Q: What chemical problem does this site pose?

A: The target, a DUF2493 domain-containing protein from Actinomadura, presents nonpolar side chains on a helix and neighboring strands, bordered by acidic and polar groups. A binder has to cover the oily surface while accommodating that border. All structures and outcomes here come from computation, so every statement about binding is a prediction rather than a measurement.

Q: Here are the sequences.

Target: MKLLVTGSRKWLDSGLVVDALCLFLYSQLNSPGDFVIVHGHCPTGADHIADLWGESHADKVKRYPAQWNLYGSAAGPMRNREMINENPNIDYVLAFPLEDSKGTRDCMAYAKEKGLTVIDLGERERF

Starting binder, 65 residues: MSEKELEKRSFKRLKRILKAFKEAMKDELSDDEVKELEKVLEGDDSSSDELIEVFKRIKKRIKEQ

In silico complex, binder last:
Amino acid sequence: MKLLVTGSRKWLDSGLVVDALCLFLYSQLNSPGDFVIVHGHCPTGADHIADLWGESHADKVKRYPAQWNLYGSAAGPMRNREMINENPNIDYVLAFPLEDSKGTRDCMAYAKEKGLTVIDLGERERF
Amino acid sequence: MSEKELEKRSFKRLKRILKAFKEAMKDELSDDEVKELEKVLEGDDSSSDELIEVFKRIKKRIKEQ
């Protein structure tokens, strides 16, 4: 099974990210294949939570950091497209947007355009 | 935080995850599967084990199609 994690760099609820990943891991019936996580390698938020969990529980973690120094404001959207295009066998996208998460919503929109199933676990930003 | 409060938070998260799964898969779920999900999501007596078992059963059916 291959899961893409996308979400806000401000995402704080680590329990929701972990519980979602655990649900998919433990629901994997008679699967001899690897459990693979793909994410954008943001140093905080949903990507970071998924990365830490994946180091202990996934068979492989595929990391797609945005190259801000090379591409400036285009780096995020380019990374989102690279991440999805290089992984045509993504089973589910787990999305953790906050209300103002333009980068996460760009990733979600591209995933939907490519016919991927996007599970939106987003919440309003907490004050 | 008490162990009971931690279990209640985990149960709420699981319900949220299954709700989001139902919405994402709405066009691929059968009417019976939607009714089953709604029953466990809206039921007062639902447990985490019941939610997980419904989820596993649906995923198995989808994979085998």

The binder meets the target through its first and third helices. Each mutant is compared with the parent, the best design so far. Would ordering I to F at position 52 give me a better binder?

A: No, an equivalent one is predicted. Binder I52, in the third helix, only grazes target L23, whereas the ring lies against target L23, Y26 and S27. The extra contact brings no evident gain, and the starting design remains the parent.

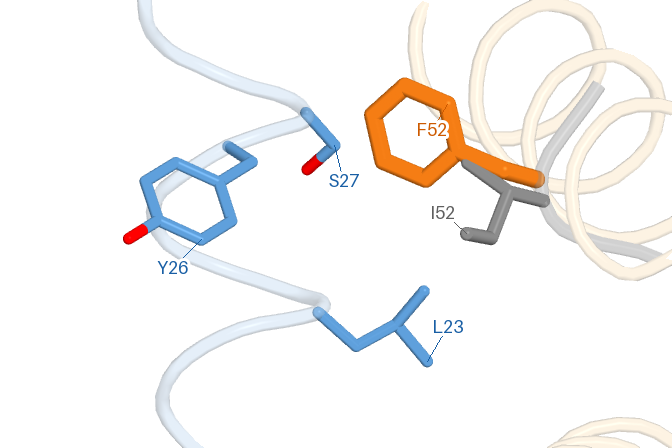
I to F at binder position 52 beside target L23, Y26 and S27, with the old side chain gray, the new one orange and target residues blue. Throughout, dashed lines are the polar contacts of just the one model drawn; only those that persist from model to model count as bonds in the text.

Q: If we swap in R to M at position 13, does the binder hold on any differently?

A: Yes, it is predicted to lose hold. Binder R13, in the first helix, forms salt bridges with target D13 and D19 and rests on G15 and L16. Methionine still touches target G15, L16 and D19, but probably leaves the acids short of a polar partner. The parent stays.

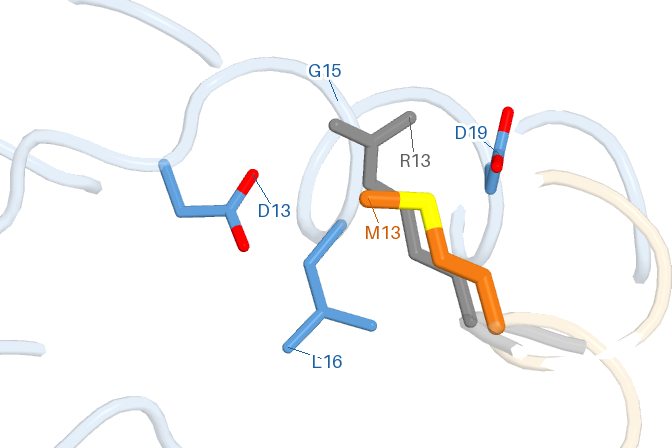
R to M at binder position 13, with target D13, G15, L16 and D19.

Q: What does F to R at position 55 do to binding?

A: It greatly weakens predicted binding, and is dropped. Binder F55, in the third helix, sits against target L23, F24 and S27. The mutant has no reliable modeled placement, so its contacts are unknown, but burying a charge on this largely nonpolar patch is likely costly.

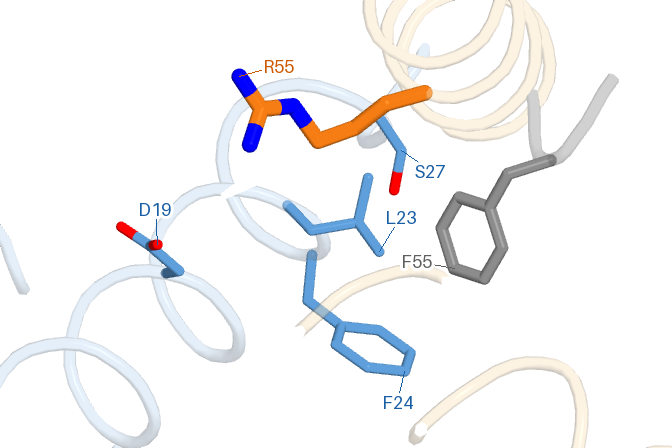
F to R at binder position 55, laid onto the parent's pose, with target D19, L23, F24 and S27.

Q: Any binding benefit from M to P at position 1 with S to T at position 10?

A: Yes, a predicted benefit, and this mutant becomes the parent. Binder position 1, in a loop, has no lasting target contact either way. Position 10, in the first helix, just brushes target D19 as serine or threonine. Binder I17 gains contact with target L23, but so it does in earlier mutants that bring no benefit. The contacts leave the gain unexplained, and neither mutation can be credited alone.

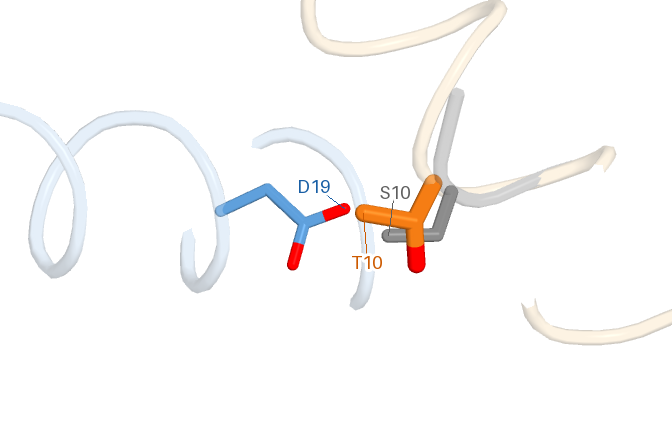
S to T at binder position 10, with target D19.

Q: Give me a call on R to N at position 13 with M to Y at position 25: keep, cut, or indifferent?

A: Indifferent; predicted binding is flat, so the parent stands. Binder N13 trades the salt bridges for a hydrogen bond to target D19. At position 25, also in the first helix, tyrosine retains methionine's contacts with target Y92 and T117 and adds I119, while binder F21 leaves Y92. A neutral polar partner may satisfy target D19, or the tyrosine may offset a loss.

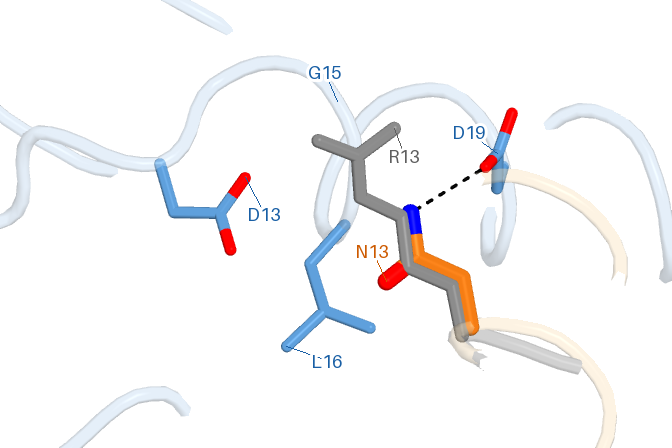
R to N at binder position 13, with target D13, G15, L16 and D19.

Q: Would ordering A to L at position 24 with K to I at position 56 give me a better binder?

A: No, a much worse one is predicted. Binder A24, in the first helix, rests on target I119; leucine also reaches T117, which binder M25 stops touching. In the third helix, isoleucine adds target Y26 to lysine's contact with S27. Binder R13 loses its salt bridge to target D19. Crowding at position 24 is plausible but unproven, and neither mutation is kept.

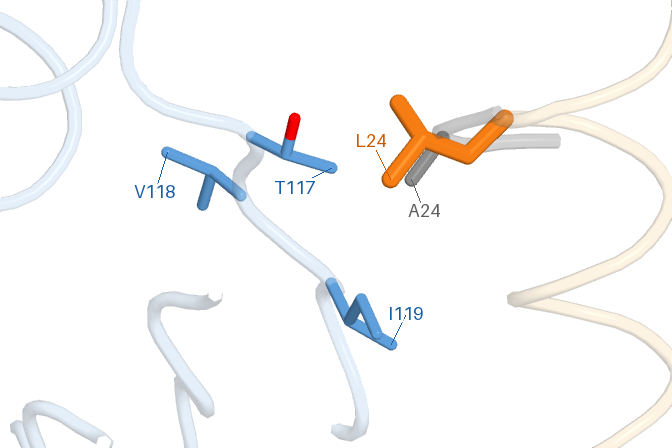
A to L at binder position 24, with target T117, V118 and I119.

Q: With R to M at position 16 swapped in, does the binder hold on any differently?

A: Not really; the prediction is the same as before, and so is the parent. Binder R16, in the first helix, touches target L16 and hydrogen-bonds to the backbone of L121 and G122. Methionine gives these up and leans on target R124, suggesting that those bonds are replaceable.

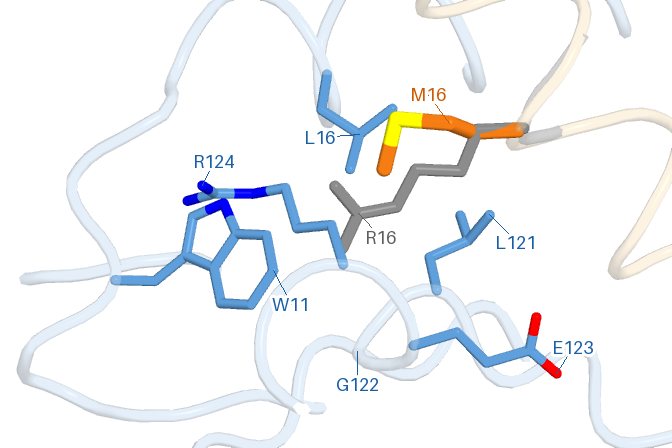
R to M at binder position 16, with target W11, L16 and L121 through R124.

Q: What does R to V at position 16 do to binding?

A: Nothing notable; predicted binding holds steady and the parent is unchanged. Valine likewise exchanges arginine's contacts for one with target R124. Apparently neither length nor charge is essential here.

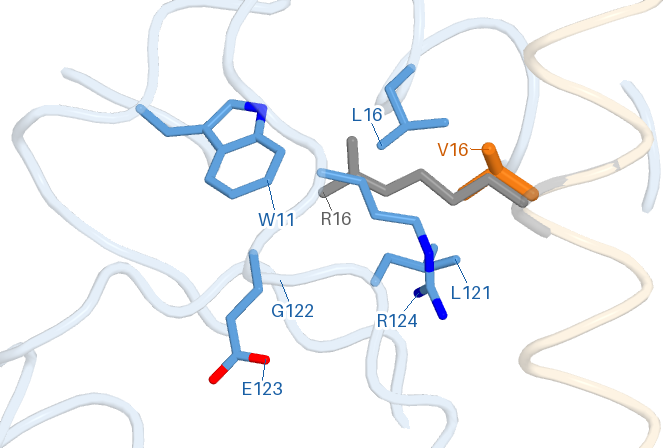
R to V at binder position 16, with target W11, L16 and L121 through R124.

Q: Any benefit from A to T at position 20 with F to W at position 55?

A: None. The pair is a severe predicted liability and is discarded. In the parent, binder A20 in the first helix meets target L121, and F55 covers target L23, F24 and S27. The mutant cannot be placed with confidence. Both mutations add bulk and a polar group against nonpolar surface, so either could be responsible.

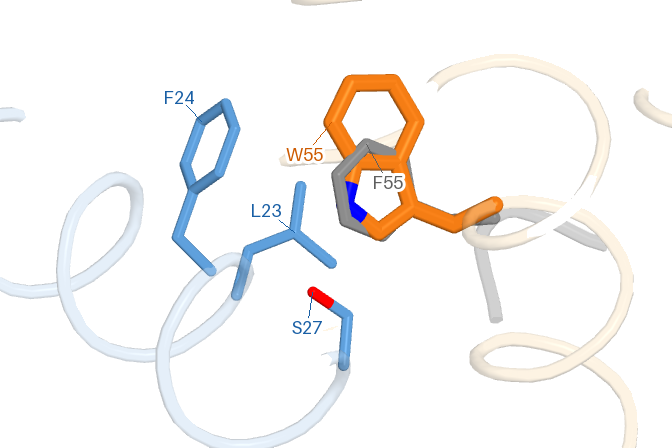
F to W at binder position 55, with target L23, F24 and S27.

Q: Keep, cut, or indifferent on I to Y at position 17 with K to T at position 59?

A: Cut; predicted binding worsens sharply. Binder I17, in the first helix, nestles among target L16, D19, A20, L23 and L121. Tyrosine leaves L16 and D19 and extends to target F24 and I119. Binder K59, in the third helix, lies along target F24 and Y92, whereas threonine scarcely reaches S27 and Y92. The ring may be too big, the threonine too short, or both.

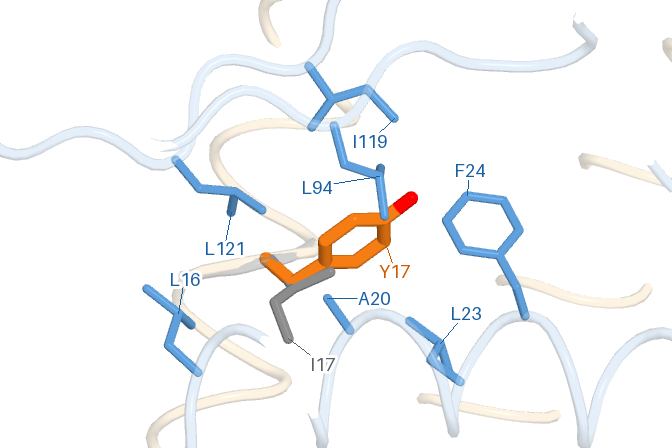
I to Y at binder position 17, with target residues including L16, A20, L23, F24, I119 and L121.

Q: Would ordering R to K at position 16 with F to Y at position 55 give me a better binder?

A: No, a worse one is predicted, so the parent stays. Binder K16 still touches target L16 and bonds to the backbone of G122. Binder Y55 keeps phenylalanine's partners, but binder I17 loses target L23, and K59 loses target F24 and Y92. Since position 16 accepts methionine and valine, the added hydroxyl is the likelier cause, though it is not tested alone.

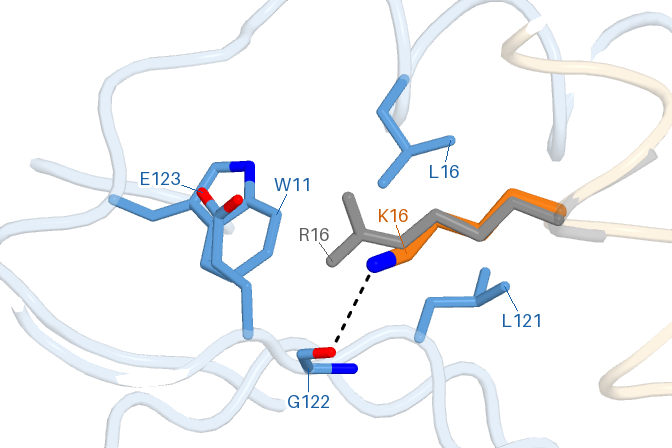
R to K at binder position 16, with target W11, L16 and L121 through E123.

Q: If we swap in K to R at position 56, does the hold change?

A: Not really; it is predicted to match the parent, which remains. Arginine keeps the contact with target S27, rests on Y26 and hydrogen-bonds to its backbone. Binder R13 meanwhile loses its salt bridge to target D19, so gain and loss may cancel.

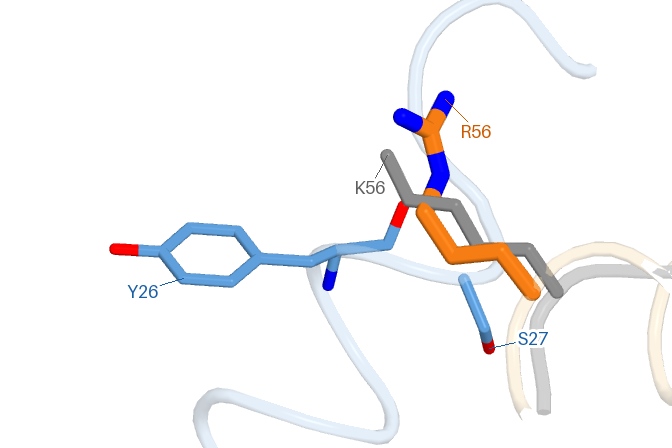
K to R at binder position 56, with target Y26 and S27.

Q: What does F to L at position 55 do to binding?

A: It weakens predicted binding and is not kept. Leucine still meets target L23, F24 and S27, but binder K59 loses target F24 and Y92, and new contacts elsewhere do not compensate. Being nonpolar seems insufficient: the patch probably suits the size and flat face of a phenyl ring.

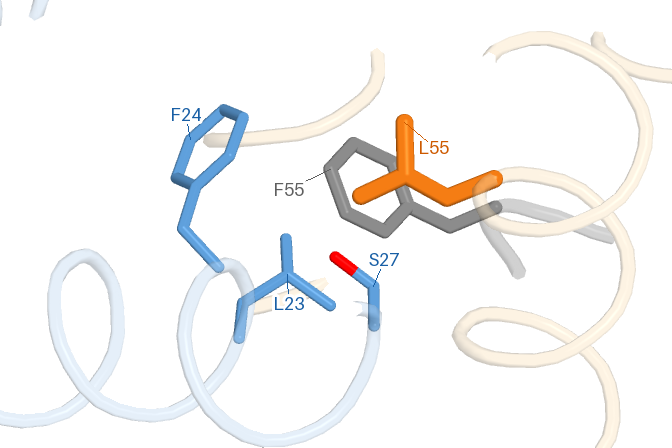
F to L at binder position 55, with target L23, F24 and S27.

Q: Any benefit from K to R at position 60?

A: No predicted benefit, no harm, and no change of parent. Binder K60, in the third helix, touches target L29, while arginine finds no stable partner. That contact probably contributes little.

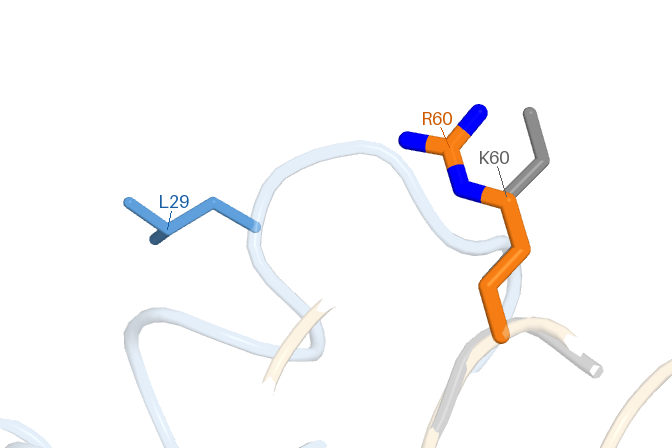
K to R at binder position 60, with target L29.

Q: What is the call on I to V at position 17 with A to I at position 24?

A: Cut; predicted binding is far worse. Binder V17 keeps target A20, L23 and L121 but loses L16 and D19. Binder I24 shifts from target I119 to T117, which binder M25 again loses. This echoes leucine at position 24 and hints at limited room, although the smaller valine could also be to blame.

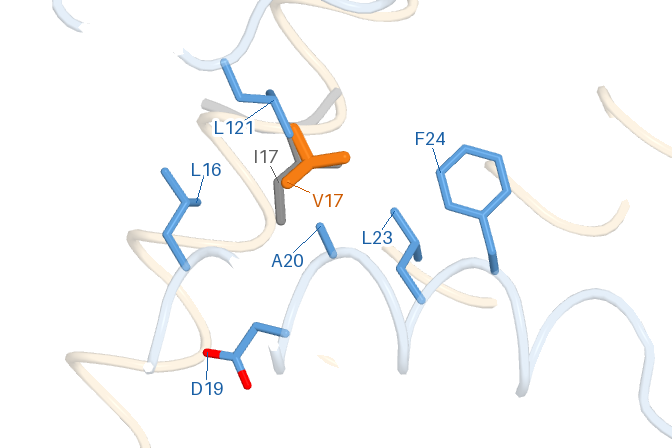
I to V at binder position 17, with target L16, D19, A20, L23, F24 and L121.

Q: Would ordering K to Q at position 59 give me a better binder?

A: Yes, a better one is predicted, and it becomes the parent. Glutamine gives up lysine's contact with target F24, lies against S27 and Y92, and hydrogen-bonds to Y92. Binder K63 also gains hydrogen bonds to target Q28 and the backbone of P32. A neutral amide, with more reach than threonine, plausibly suits this partly polar spot better than a charge.

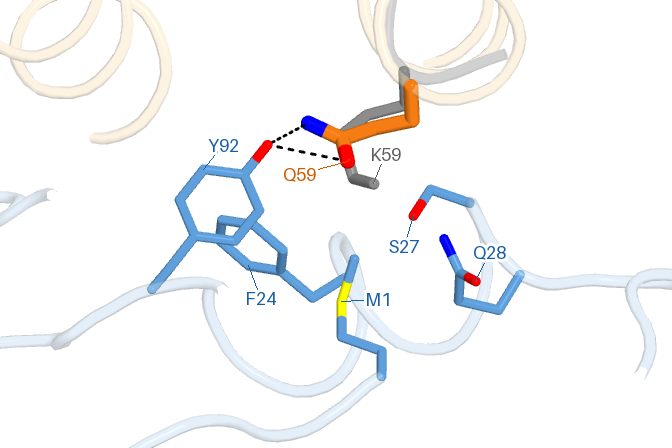
K to Q at binder position 59, with target M1, F24, S27, Q28 and Y92.

Q: With R to P at position 16 swapped in, does the binder hold on any differently?

A: Yes, it is predicted to lose its hold badly, so the parent stays. Proline replaces arginine's contacts with a glancing touch on target L121, and binder R13 loses target L16. Methionine and valine shed the same hydrogen bonds harmlessly, so the likely cause is distortion of the first helix by proline, which lacks a backbone NH.

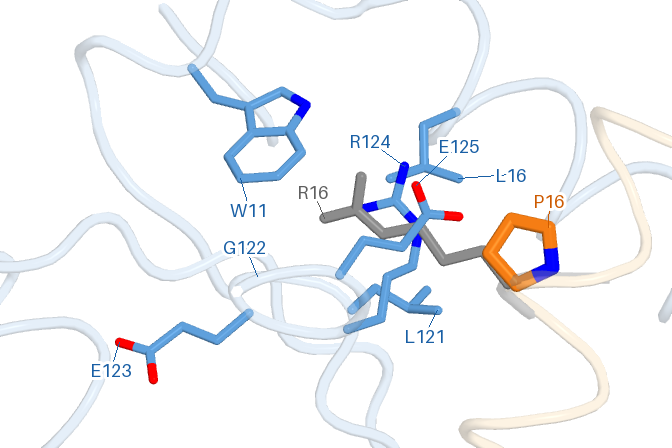
R to P at binder position 16, with target W11, L16 and L121 through E125.

Q: What does I to N at position 52 do to binding?

A: Nothing notable; predicted binding holds steady, and the parent is retained. Both side chains touch target Y26, and binder E53 picks up a hydrogen bond to it. With phenylalanine also neutral, this position appears permissive.

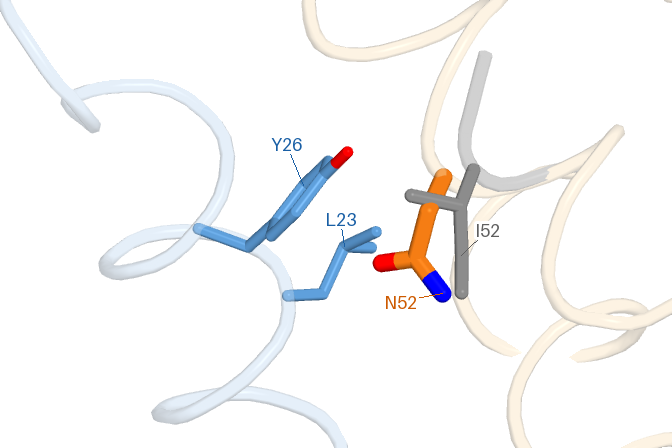
I to N at binder position 52, with target L23 and Y26.

Q: Which design is best overall?

A: The one carrying M to P at position 1, S to T at position 10 and K to Q at position 59. It has a confidently modeled interface and is predicted to bind far better than the start.

Final binder: PSEKELEKRTFKRLKRILKAFKEAMKDELSDDEVKELEKVLEGDDSSSDELIEVFKRIQKRIKEQ

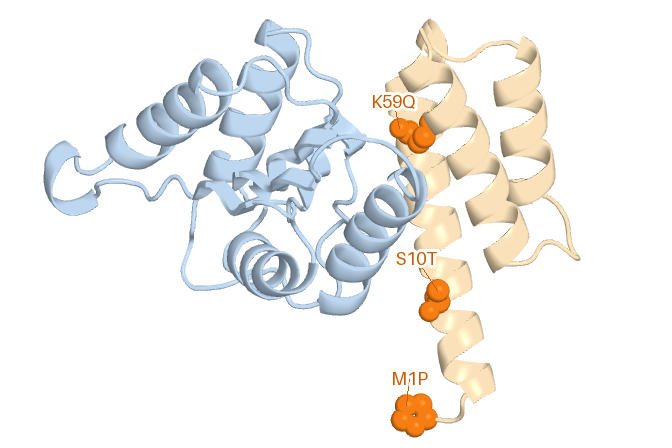
The final complex, with the target pale blue, the binder pale orange and side chains that differ from the start as orange spheres.

Q: So what does this target want from a binder?

A: The predictions favor phenylalanine at binder position 55, over target L23, F24 and S27, and glutamine at 59, hydrogen-bonded to target Y92. Position 13 seems to need a polar partner for the target's aspartates, with arginine the best supported. Isoleucine at 17 and alanines at 20 and 24 are worth retaining against the nonpolar surface, as are P1 and T10 together, though that evidence comes from paired mutations. Binder positions 16, 52, 56 and 60 allow some variety, and added contacts alone promise no gain.

The predictions argue against a charged or smaller side chain at binder position 55, methionine at 13 and proline at 16. More tentatively, they disfavor tyrosine or tryptophan at 55 and extra bulk at 17, 20 or 24.